Substitutions in an antibody Fv directed at a Gracilibacillus nucleotidyltransferase

The target is a predicted nucleotidyltransferase from Gracilibacillus, or possibly one domain of it. Its site is a largely helical surface mixing acidic, aromatic and aliphatic side chains.

Target sequence: MRMEKLYNQIQNIAKHYFEIEKIVLFGSRAHNDHEDRSDIDLAVIAPKLTETNWFLFTEEIENLETLLKFDLIRWEHAPKELCFEIDKCNETIYLRQRDRN

Starting Fv: VH: EVQLQESGPSLVKPSQTLSLTCSVTGDSVRYFGSSWIRKFPGNKLEYMGYISSNGKTEYHPSLKSRISITRDTSKNQYYLQLNSVTTEDTATYYCARRSTYYWGQGTSVTVSS VL: DIVLTQSPATLSVTPGDSVSLSCRASQSINTLLHWYQQKSHESPRLLIKYASTLMSGIPSRFSGSGSGTDFTLSINSVETEDFGMYFCQQRGQIIFTFGGGTKLEIK

Here is the predicted structure of the unmutated complex.
């Protein structure tokens, strides 16, 4: 319940950064390994996102009103071994809807 | 309910240092970024800079050589120091959260000999 | 720096008129734009966040639209309490910038 509100807040921020394509939860929370105080591990898929917008997005996420800490990785810069592990077990919490302009 | 209140002198002489305090209630400067913004005569707004929740600062490039933003987390306050002021620094100074959703009432500062 | 150009500089209107205020960014900022109202002797009040999201407690006669570089604040049927300054603000840079403002005044 607390997590659903937090995921909605993340989605409501992410939609305003058009270059963010997808955000997935990974790590212990994606495995349901419990620990209420566990970090929230997010991988952000955004091949066209600028470094400035990466900073601004991560700043907004880190300033959400929660005692939980975020571990944000940028998919395109992550080690291949980590990307492989994330692909094994993750949960999509944001997927950008396509515009039909 | 988050509230911010500016305090400090209303008159400063040219070449002196302007020092302002922002007192915060309803949340903690330890957890949220804190900003200074000013409005010049003629209604122009300038974002001067901020101090992040972990103490890192970013400043407007035109002010970088003479601005300092600091905080005291035990008093839940943060501060503006602007060195070597001129009459062009005459403005209403606002403290605000980094998000800019919450603003103080503003304090009017005149730089005059 | 991202430059925000607001137009017109002044709008003189009669209560009941409908108006649109323009904010144009020098480069794309997606929807990372906020609108503020500032009345005489008050601090700025956030009206609209992210170009189109109306803040709680703001009358529904206010609305915002746009993305990229062109943004509009609309007021349907201006009321006497609406007169004052309106500013746009971008958050597509680490150091935010504001537009020069539009003064909404009684005709």
């Amino acid at each position: 319940m607390r997590m659903e509100k937090l995921y909605n807040q993340i989605q409501n921020i992410a939609k305003h950064y058009f270059e963010i394509e997808k955000i997935v939860l990974f790590g212990s929370r994606a495995h349901n390994d419990h620990e209420d105080r566990s970090d929230i591990d997010l991988a952000v898929i955004a091949p066209k996102l600028t470094e400035t917008n990466w900073f601004l997005f991560t700043e907004e996420i880190e300033n959400l009103e929660t005692l939980l800490k975020f571990d944000l990785i940028r998919w395109e810069h992550a080690p291949k071994e980590l990307c492989f592990e994330i692909d094994k077990c993750n949960e999509t919490i944001y997927l950008r809807q396509r515009d039909r302009n | 309910e988050v509230q911010l209140q500016e305090s400090g002198p209303s008159l400063v002489k040219p070449s002196q240092t302007l020092s302002l305090t922002c007192s915060v209630t309803g949340d903690s400067v330890r957890y949220f970024g804190s900003s200074w913004i000013r409005k010049f005569p003629g209604n122009k707004l300038e974002y001067m800079g901020y101090i992040s929740s972990n103490g890192k600062t970013e400043y407007h490039p035109s002010l970088k050589s003479r601005i300092s933003i600091t905080r005291d987390t035990s008093k839940n306050q943060y501060y503006l120091q602007l060195n070597s002021v001129t009459t062009e620094d005459t403005a209403t100074y606002y403290c605000a959260r980094r998000s800019t959703y919450y603003w103080g009432q503003g304090t009017s500062v005149t730089v005059s000999s | 720096d991202i430059v925000l150009t607001q137009s017109p500089a002044t709008l003189s209107v009669t209560p009941g008129d409908s108006v649109s205020l323009s904010c144009r960014a020098s480069q794309s900022i997606n929807t990372l734009l906020h609108w503020y109202q500032q009345k005489s002797h008050e601090s700025p009040r956030l009206l609209i966040k992210y170009a189109s999201t109306l803040m709680s407690g703001i009358p529904s006669r206010f609305s915002g639209s746009g993305s990229g570089t062109d943004f509009t604040l609309s007021i349907n049927s201006v009321e006497t309490e609406d007169f004052g300054m309106y500013f746009c603000q971008q958050r597509g840079q680490i150091i935010f910038t504001f537009g020069g403002g539009t003064k909404l005044e009684i005709k």

Numbering is sequential along each chain. All structures and binding outcomes here come from computation, not experiment. Each mutant is built on and compared with the parent, the best design so far.

(1) In light-chain N30H+R91Y, the original Asn30 contacts target Phe18 and hydrogen-bonds to Glu19, while Arg91 forms a salt bridge with target Glu60. The pair makes for a far worse predicted binder, with no reliable pose. Removing the positive charge beside Glu60 is a plausible cause.

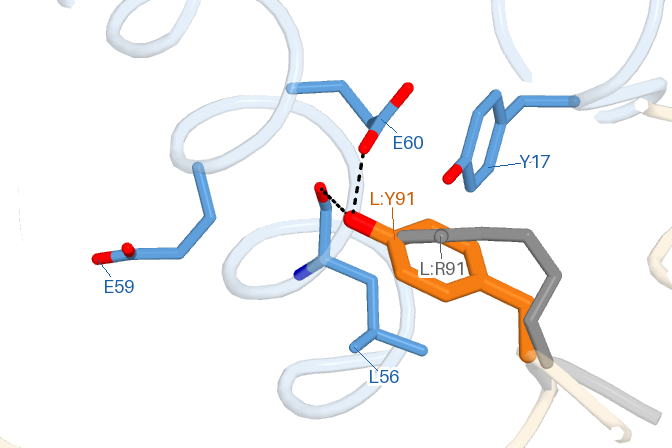
Light-chain R91Y near target Tyr17, Leu56, Glu59 and Glu60, with the old side chain gray, the new orange and target residues blue. In every panel, a dashed line is a polar contact in that particular model; the description keeps to bonds found in a majority of the models.

(2) Heavy-chain Y50D with light-chain N30T replaces a tyrosine grazing target Phe55 and Glu59, and the asparagine bonded to target Glu19. The mutant is predicted to bind much more loosely. Its placement is uncertain, but an aspartate near Glu59 could be repelled.

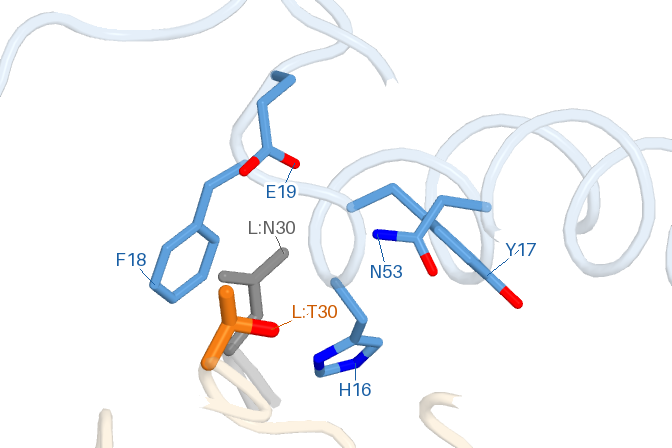
Light-chain N30T, laid onto the parent's pose, near target Phe18 and Glu19.

(3) Heavy-chain Y31W accompanies light-chain L32I+Y50L+R91P. Tyr31 brushes target Asn63, Leu32 rests on target His16 and Tyr17, Tyr50 contacts target His16 and hydrogen-bonds to Glu60, and Arg91 pairs with Glu60. Predicted binding is far worse, and no dependable pose emerges. Stripping away both polar partners of Glu60 may be responsible.

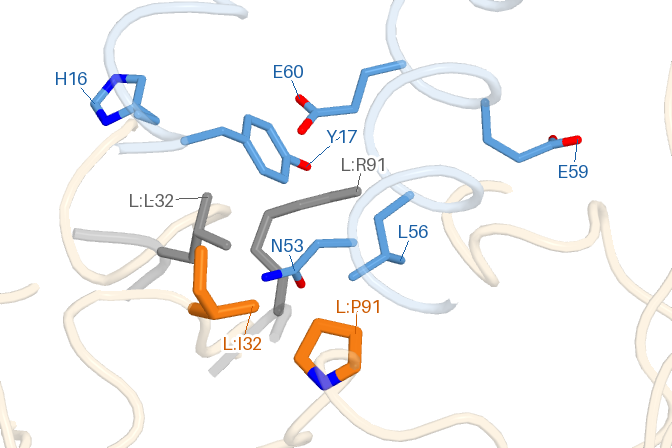
Light-chain L32I+R91P near target His16, Tyr17 and Glu60.

(4) Heavy-chain R30T+F32H+S99A accompanies light-chain I94L. Arg30 and Ser99 lack steady contacts, Phe32 skims target Asn63 and Glu65, and Ile94 lies against target Phe55. For predicted binding, the combination is strongly detrimental. The pose shifts: His32 hydrogen-bonds to the target Glu62 backbone, but Leu94 only grazes target Thr52, and heavy-chain Arg98 loses its salt bridge to target Glu59. These losses probably outweigh the gains.

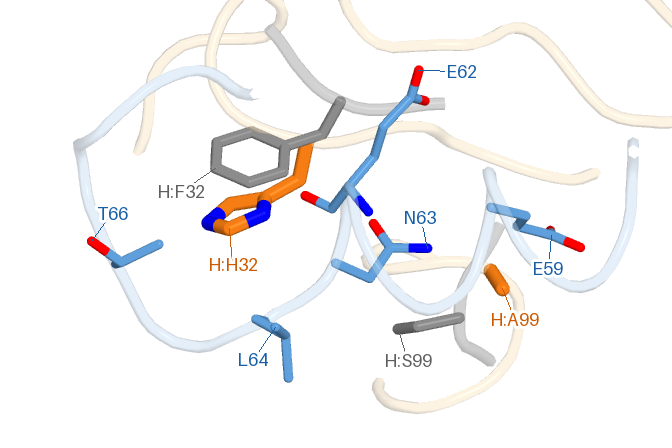
Heavy-chain F32H+S99A near target Glu59, Glu62 and Asn63, with the parent laid onto the new pose.

(5) Light-chain L32I+Y50F alters two residues lying on target His16, with Tyr50 also bonded to Glu60. The mutant is probably a much worse binder, according to the model. In a shifted pose, Ile32 keeps only target Tyr17, while Phe50 meets His16, Tyr17 and Glu60 without a hydrogen bond. Either the altered branching or the missing hydroxyl could matter.

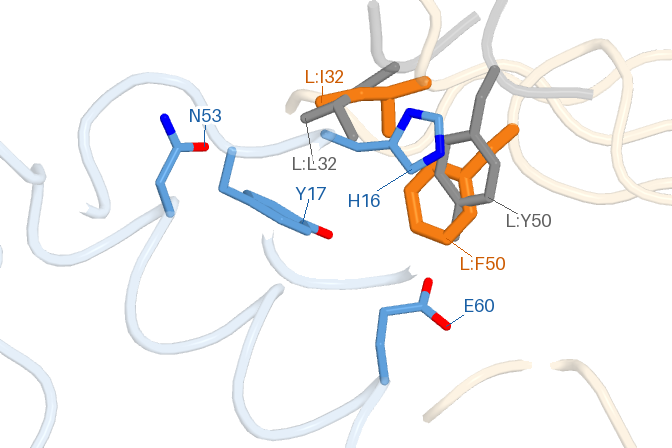
Light-chain L32I+Y50F near target His16, Tyr17 and Glu60.

(6) Heavy-chain S53G+R97S accompanies light-chain Y50F+R91N. Ser53 has no steady contact, Arg97 grazes target Glu65, and Tyr50 and Arg91 both engage target Glu60. The set makes for a far worse predicted binder that cannot be placed confidently. Losing two arginines probably suits this acidic surface poorly.

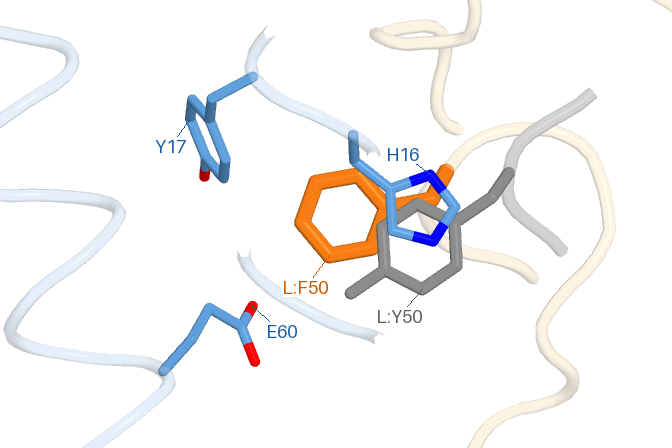
Light-chain Y50F near target His16, Tyr17 and Glu60.

(7) Heavy-chain F32W with light-chain L32V+Y50W+I94V changes a residue skimming target Asn63 and Glu65, two lying on target His16, and one on target Phe55. Binding is predicted to be much looser, without a reliable pose. The valines may fall short of their partners, or the tryptophans may crowd the interface.

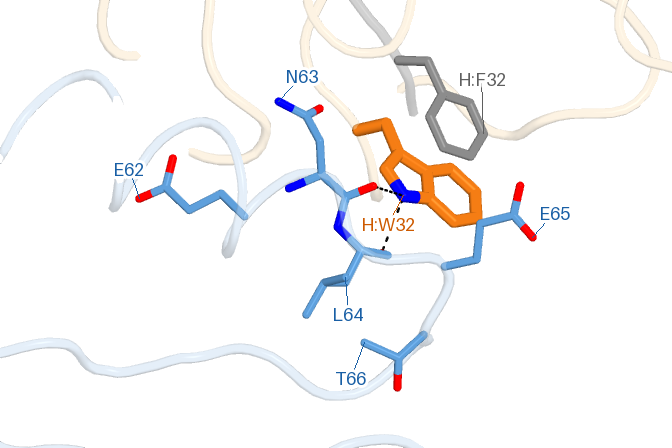
Heavy-chain F32W near target Glu62, Asn63 and Glu65.

(8) Heavy-chain Y50V with light-chain L32I replaces the tyrosine brushing target Phe55 and Glu59 and the leucine on target His16 and Tyr17. Predicted binding is worse. Val50 makes no steady contact, and Ile32 again misses His16, suggesting that branching near the backbone limits its reach.

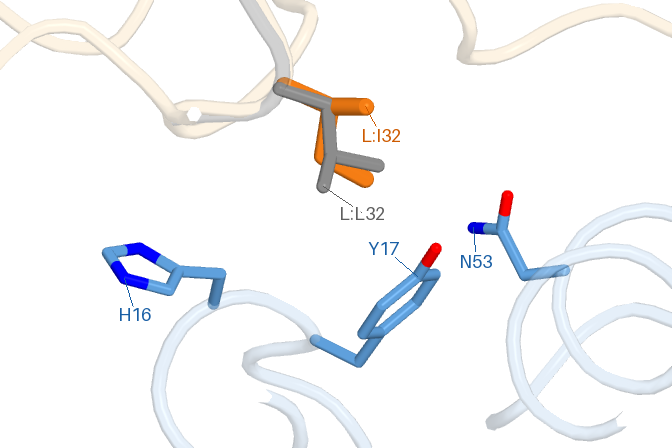
Light-chain L32I near target His16, Tyr17 and Asn53.

(9) Heavy-chain F32H accompanies light-chain L32F+T53E+I94L. Phe32 skims target Asn63 and Glu65, Leu32 covers target His16 and Tyr17, Thr53 has no steady partner, and Ile94 meets target Phe55. For predicted binding, the combination is beneficial, and it becomes the parent. Heavy-chain His32 bonds to the target Glu62 backbone. Light-chain Phe32 covers both target rings, Glu53 hydrogen-bonds to His16, and Leu94 spreads over target Thr52, Phe55 and Leu56. Heavy-chain Tyr101 gains a bond to target Glu60, although light-chain packing on target Phe18 is lost. Broader packing and added hydrogen bonds probably help together; F32H and I94L also occur in mutant 4, so their context matters.

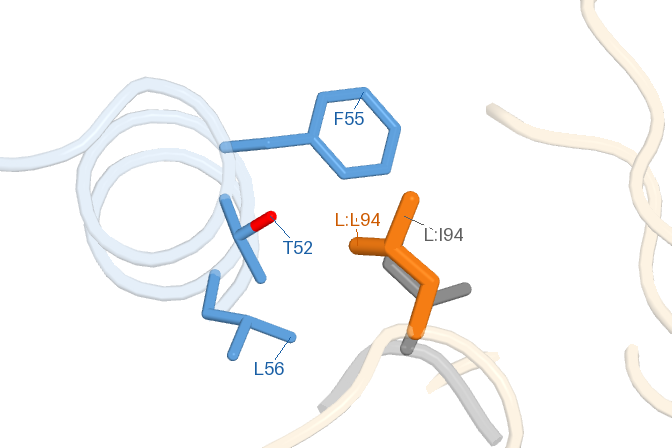
Light-chain I94L near target Thr52, Phe55 and Leu56.

(10) Heavy-chain Y50G+S53T+S99R accompanies light-chain F32Y. Tyr50 now rests on target Phe55, Ser53 and Ser99 graze target Glu62 and Asn63 respectively, and Phe32 covers target His16 and Tyr17. The model indicates a much worse binder, with no trustworthy pose. Glycine may leave Phe55 uncovered, and arginine may be too large for position 99.

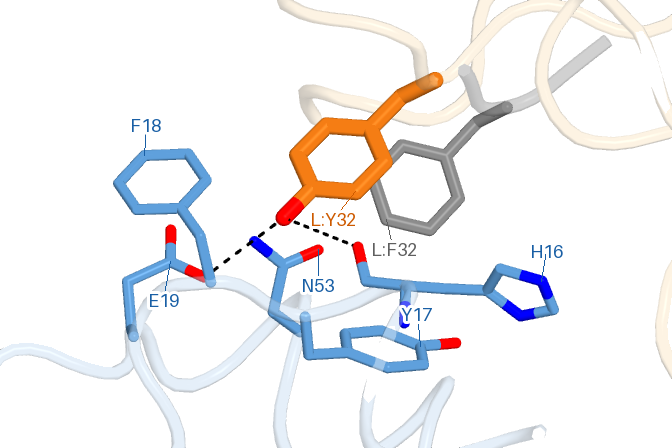
Light-chain F32Y near target His16, Tyr17, Phe18 and Glu19.

(11) Heavy-chain Y31M+S99R accompanies light-chain T31N+F32D. Tyr31 lacks steady contacts, Ser99 brushes target Asn63, Thr31 hydrogen-bonds to target His16, and Phe32 covers His16 and Tyr17. The set makes for a far worse predicted binder of uncertain placement. Aspartate is probably a poor substitute for a ring lying against two aromatic residues.

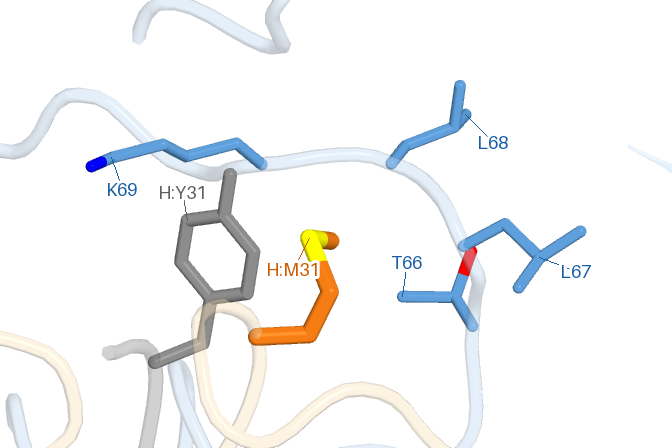
Heavy-chain Y31M near target Thr66, Leu67, Leu68 and Lys69.

(12) Heavy-chain R98E with light-chain L94M replaces the arginine paired with target Glu59 and the leucine on target Thr52, Phe55 and Leu56. The mutant is predicted to bind much more loosely and has no dependable pose. Charge reversal opposite Glu59 is the likelier cause, although it is not tested alone.

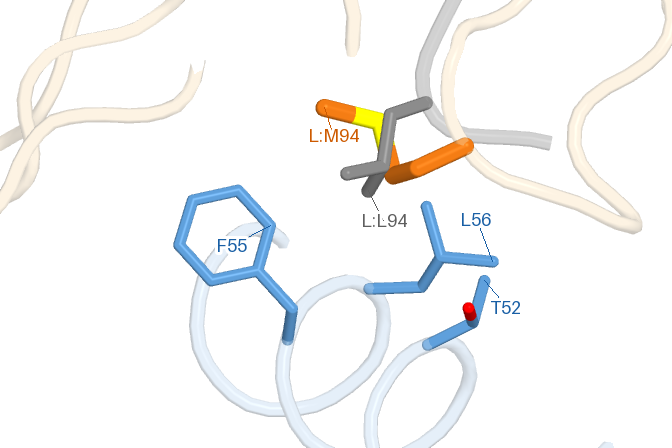
Light-chain L94M near target Thr52, Phe55 and Leu56.

(13) Heavy-chain S99Y with light-chain E53V changes the serine grazing target Asn63 and the glutamate bonded to target His16. Predicted binding is far worse, and the pose is unresolved. Valine cannot preserve that hydrogen bond, and tyrosine may overfill position 99.

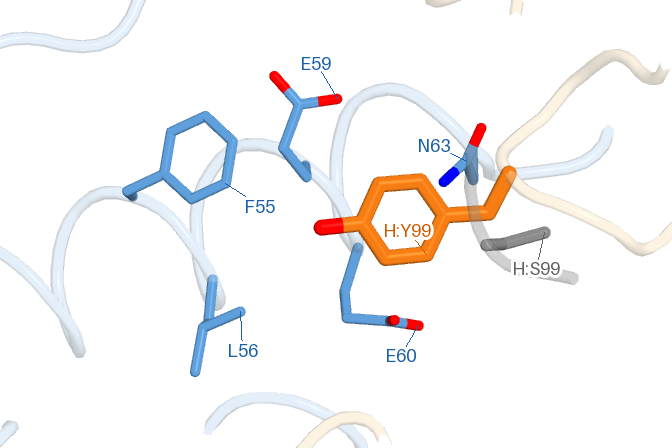
Heavy-chain S99Y near target Glu59, Glu60 and Asn63.

(14) Light-chain F32Y+Y50F exchanges two rings on target His16, of which Tyr50 also bonds to Glu60. For predicted binding, the exchange is strongly detrimental. Tyr32 leaves His16 and Tyr17 to bond with target Glu19 and the Phe18 backbone, Phe50 loses Glu60, and heavy-chain Arg98 loses its salt bridge. The new hydrogen bonds apparently fail to compensate.

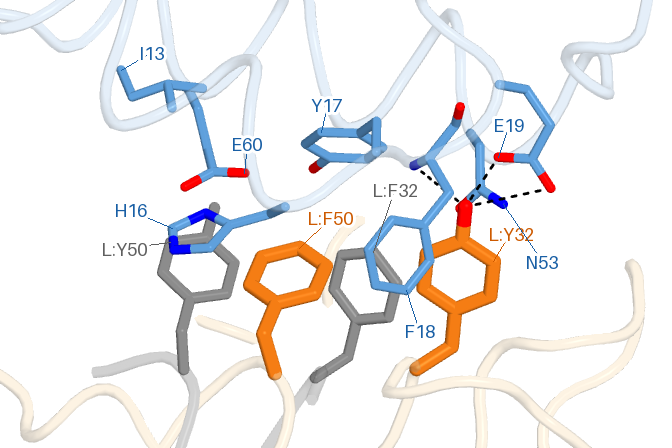
Light-chain F32Y+Y50F near target His16, Tyr17, Phe18, Glu19 and Glu60.

(15) Heavy-chain H32L+S52Y+S99L accompanies light-chain G92A. His32 bonds to the target Glu62 backbone, Ser52 meets target Phe55, Ser99 grazes target Asn63, and Gly92 skims target Thr52 and Leu56. The model indicates a worse binder. Leu32, Tyr52 and Leu99 all find packing partners, and heavy-chain Tyr50 and Ser53 bond to target Glu59. However, the Glu62 bond and the heavy-chain Arg98 salt bridge disappear, which probably costs more.

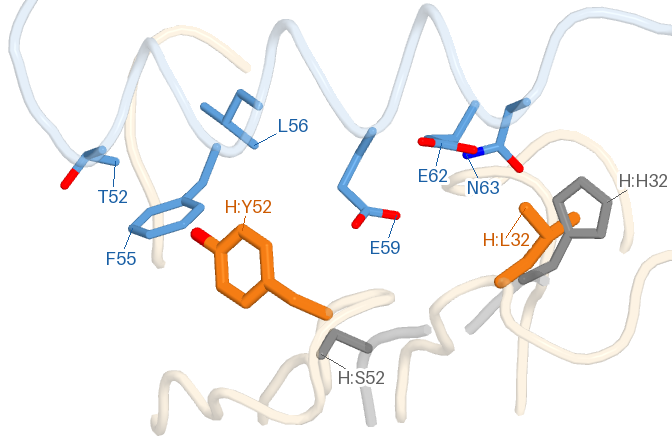
Heavy-chain H32L+S52Y near target Phe55, Glu59, Glu62 and Asn63.

(16) Heavy-chain Y31D+S34W replaces two residues without steady target contacts. The pair makes for a better predicted binder and becomes the parent. Neither new residue engages the target, but light-chain Lys49 gains a salt bridge to target Glu60 as light-chain Tyr50 gives up its bond there. The effect appears indirect, and the contacts do not explain its origin.

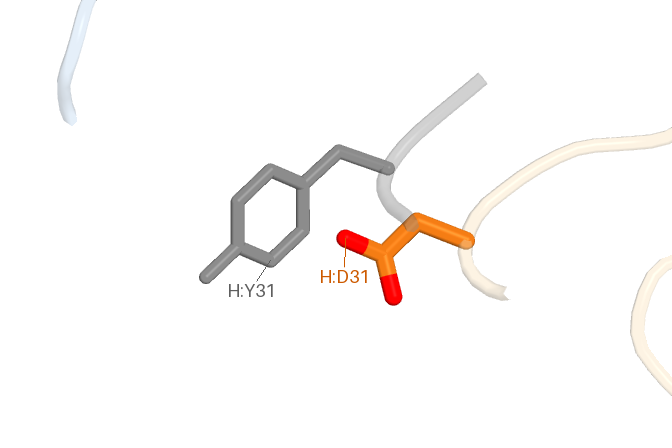
Heavy-chain Y31D, with no target residue close enough to be drawn.

(17) Heavy-chain R30T+S99A replaces an arginine without steady contacts and a serine now hydrogen-bonded to target Asn63. The mutant is predicted to bind about as before, so the parent is retained. Ala99 rests on target Glu59, while the Asn63 bond, the light-chain Lys49 salt bridge and light-chain Phe96 packing on target Leu56 are lost. These contacts may be dispensable here.

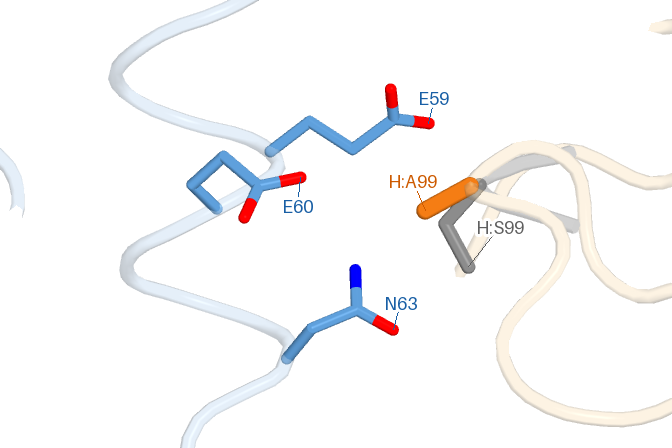
Heavy-chain S99A near target Glu59, Glu60 and Asn63.

The best design is mutant 16, carrying heavy-chain Y31D+F32H+S34W and light-chain L32F+T53E+I94L. It has a confidently modelled interface and is predicted to bind far better than the starting Fv.

Final Fv: VH: EVQLQESGPSLVKPSQTLSLTCSVTGDSVRDHGWSWIRKFPGNKLEYMGYISSNGKTEYHPSLKSRISITRDTSKNQYYLQLNSVTTEDTATYYCARRSTYYWGQGTSVTVSS VL: DIVLTQSPATLSVTPGDSVSLSCRASQSINTFLHWYQQKSHESPRLLIKYASELMSGIPSRFSGSGSGTDFTLSINSVETEDFGMYFCQQRGQLIFTFGGGTKLEIK

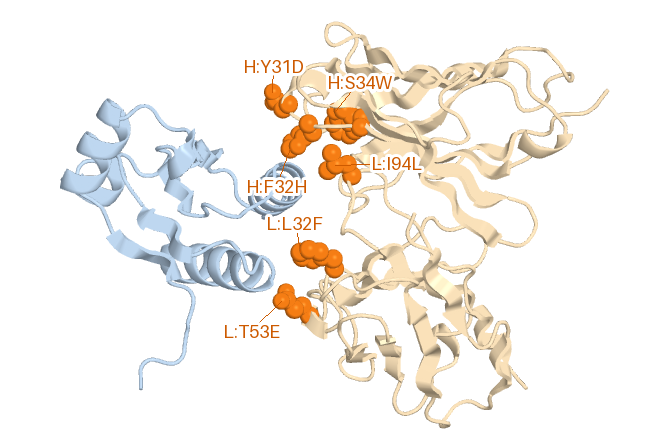
The final complex, with the target pale blue, the binder pale orange and side chains differing from the start as orange spheres.

The predictions favor positive charge opposite the target's central glutamates: heavy-chain Arg98 at Glu59, and light-chain Arg91 at Glu60, supported by light-chain Lys49 and heavy-chain Tyr101. At target His16 and Tyr17, they favor aromatic cover from light-chain Phe32 and Tyr50, with light-chain Thr31 and Glu53 hydrogen-bonding to His16. The patch around target Phe55 and Leu56 suits hydrophobic light-chain Leu94 and Phe96, while target Asn63 accepts hydrogen bonds from heavy-chain Arg97 and Ser99.

The predictions disfavor removing either central arginine, replacing light-chain Tyr50, shrinking heavy-chain Tyr50, enlarging heavy-chain position 99 beyond serine or alanine, and placing β-branched, acidic or hydroxyl-bearing residues at light-chain position 32. Because every mutant combines substitutions, these preferences remain inferences from recurring patterns.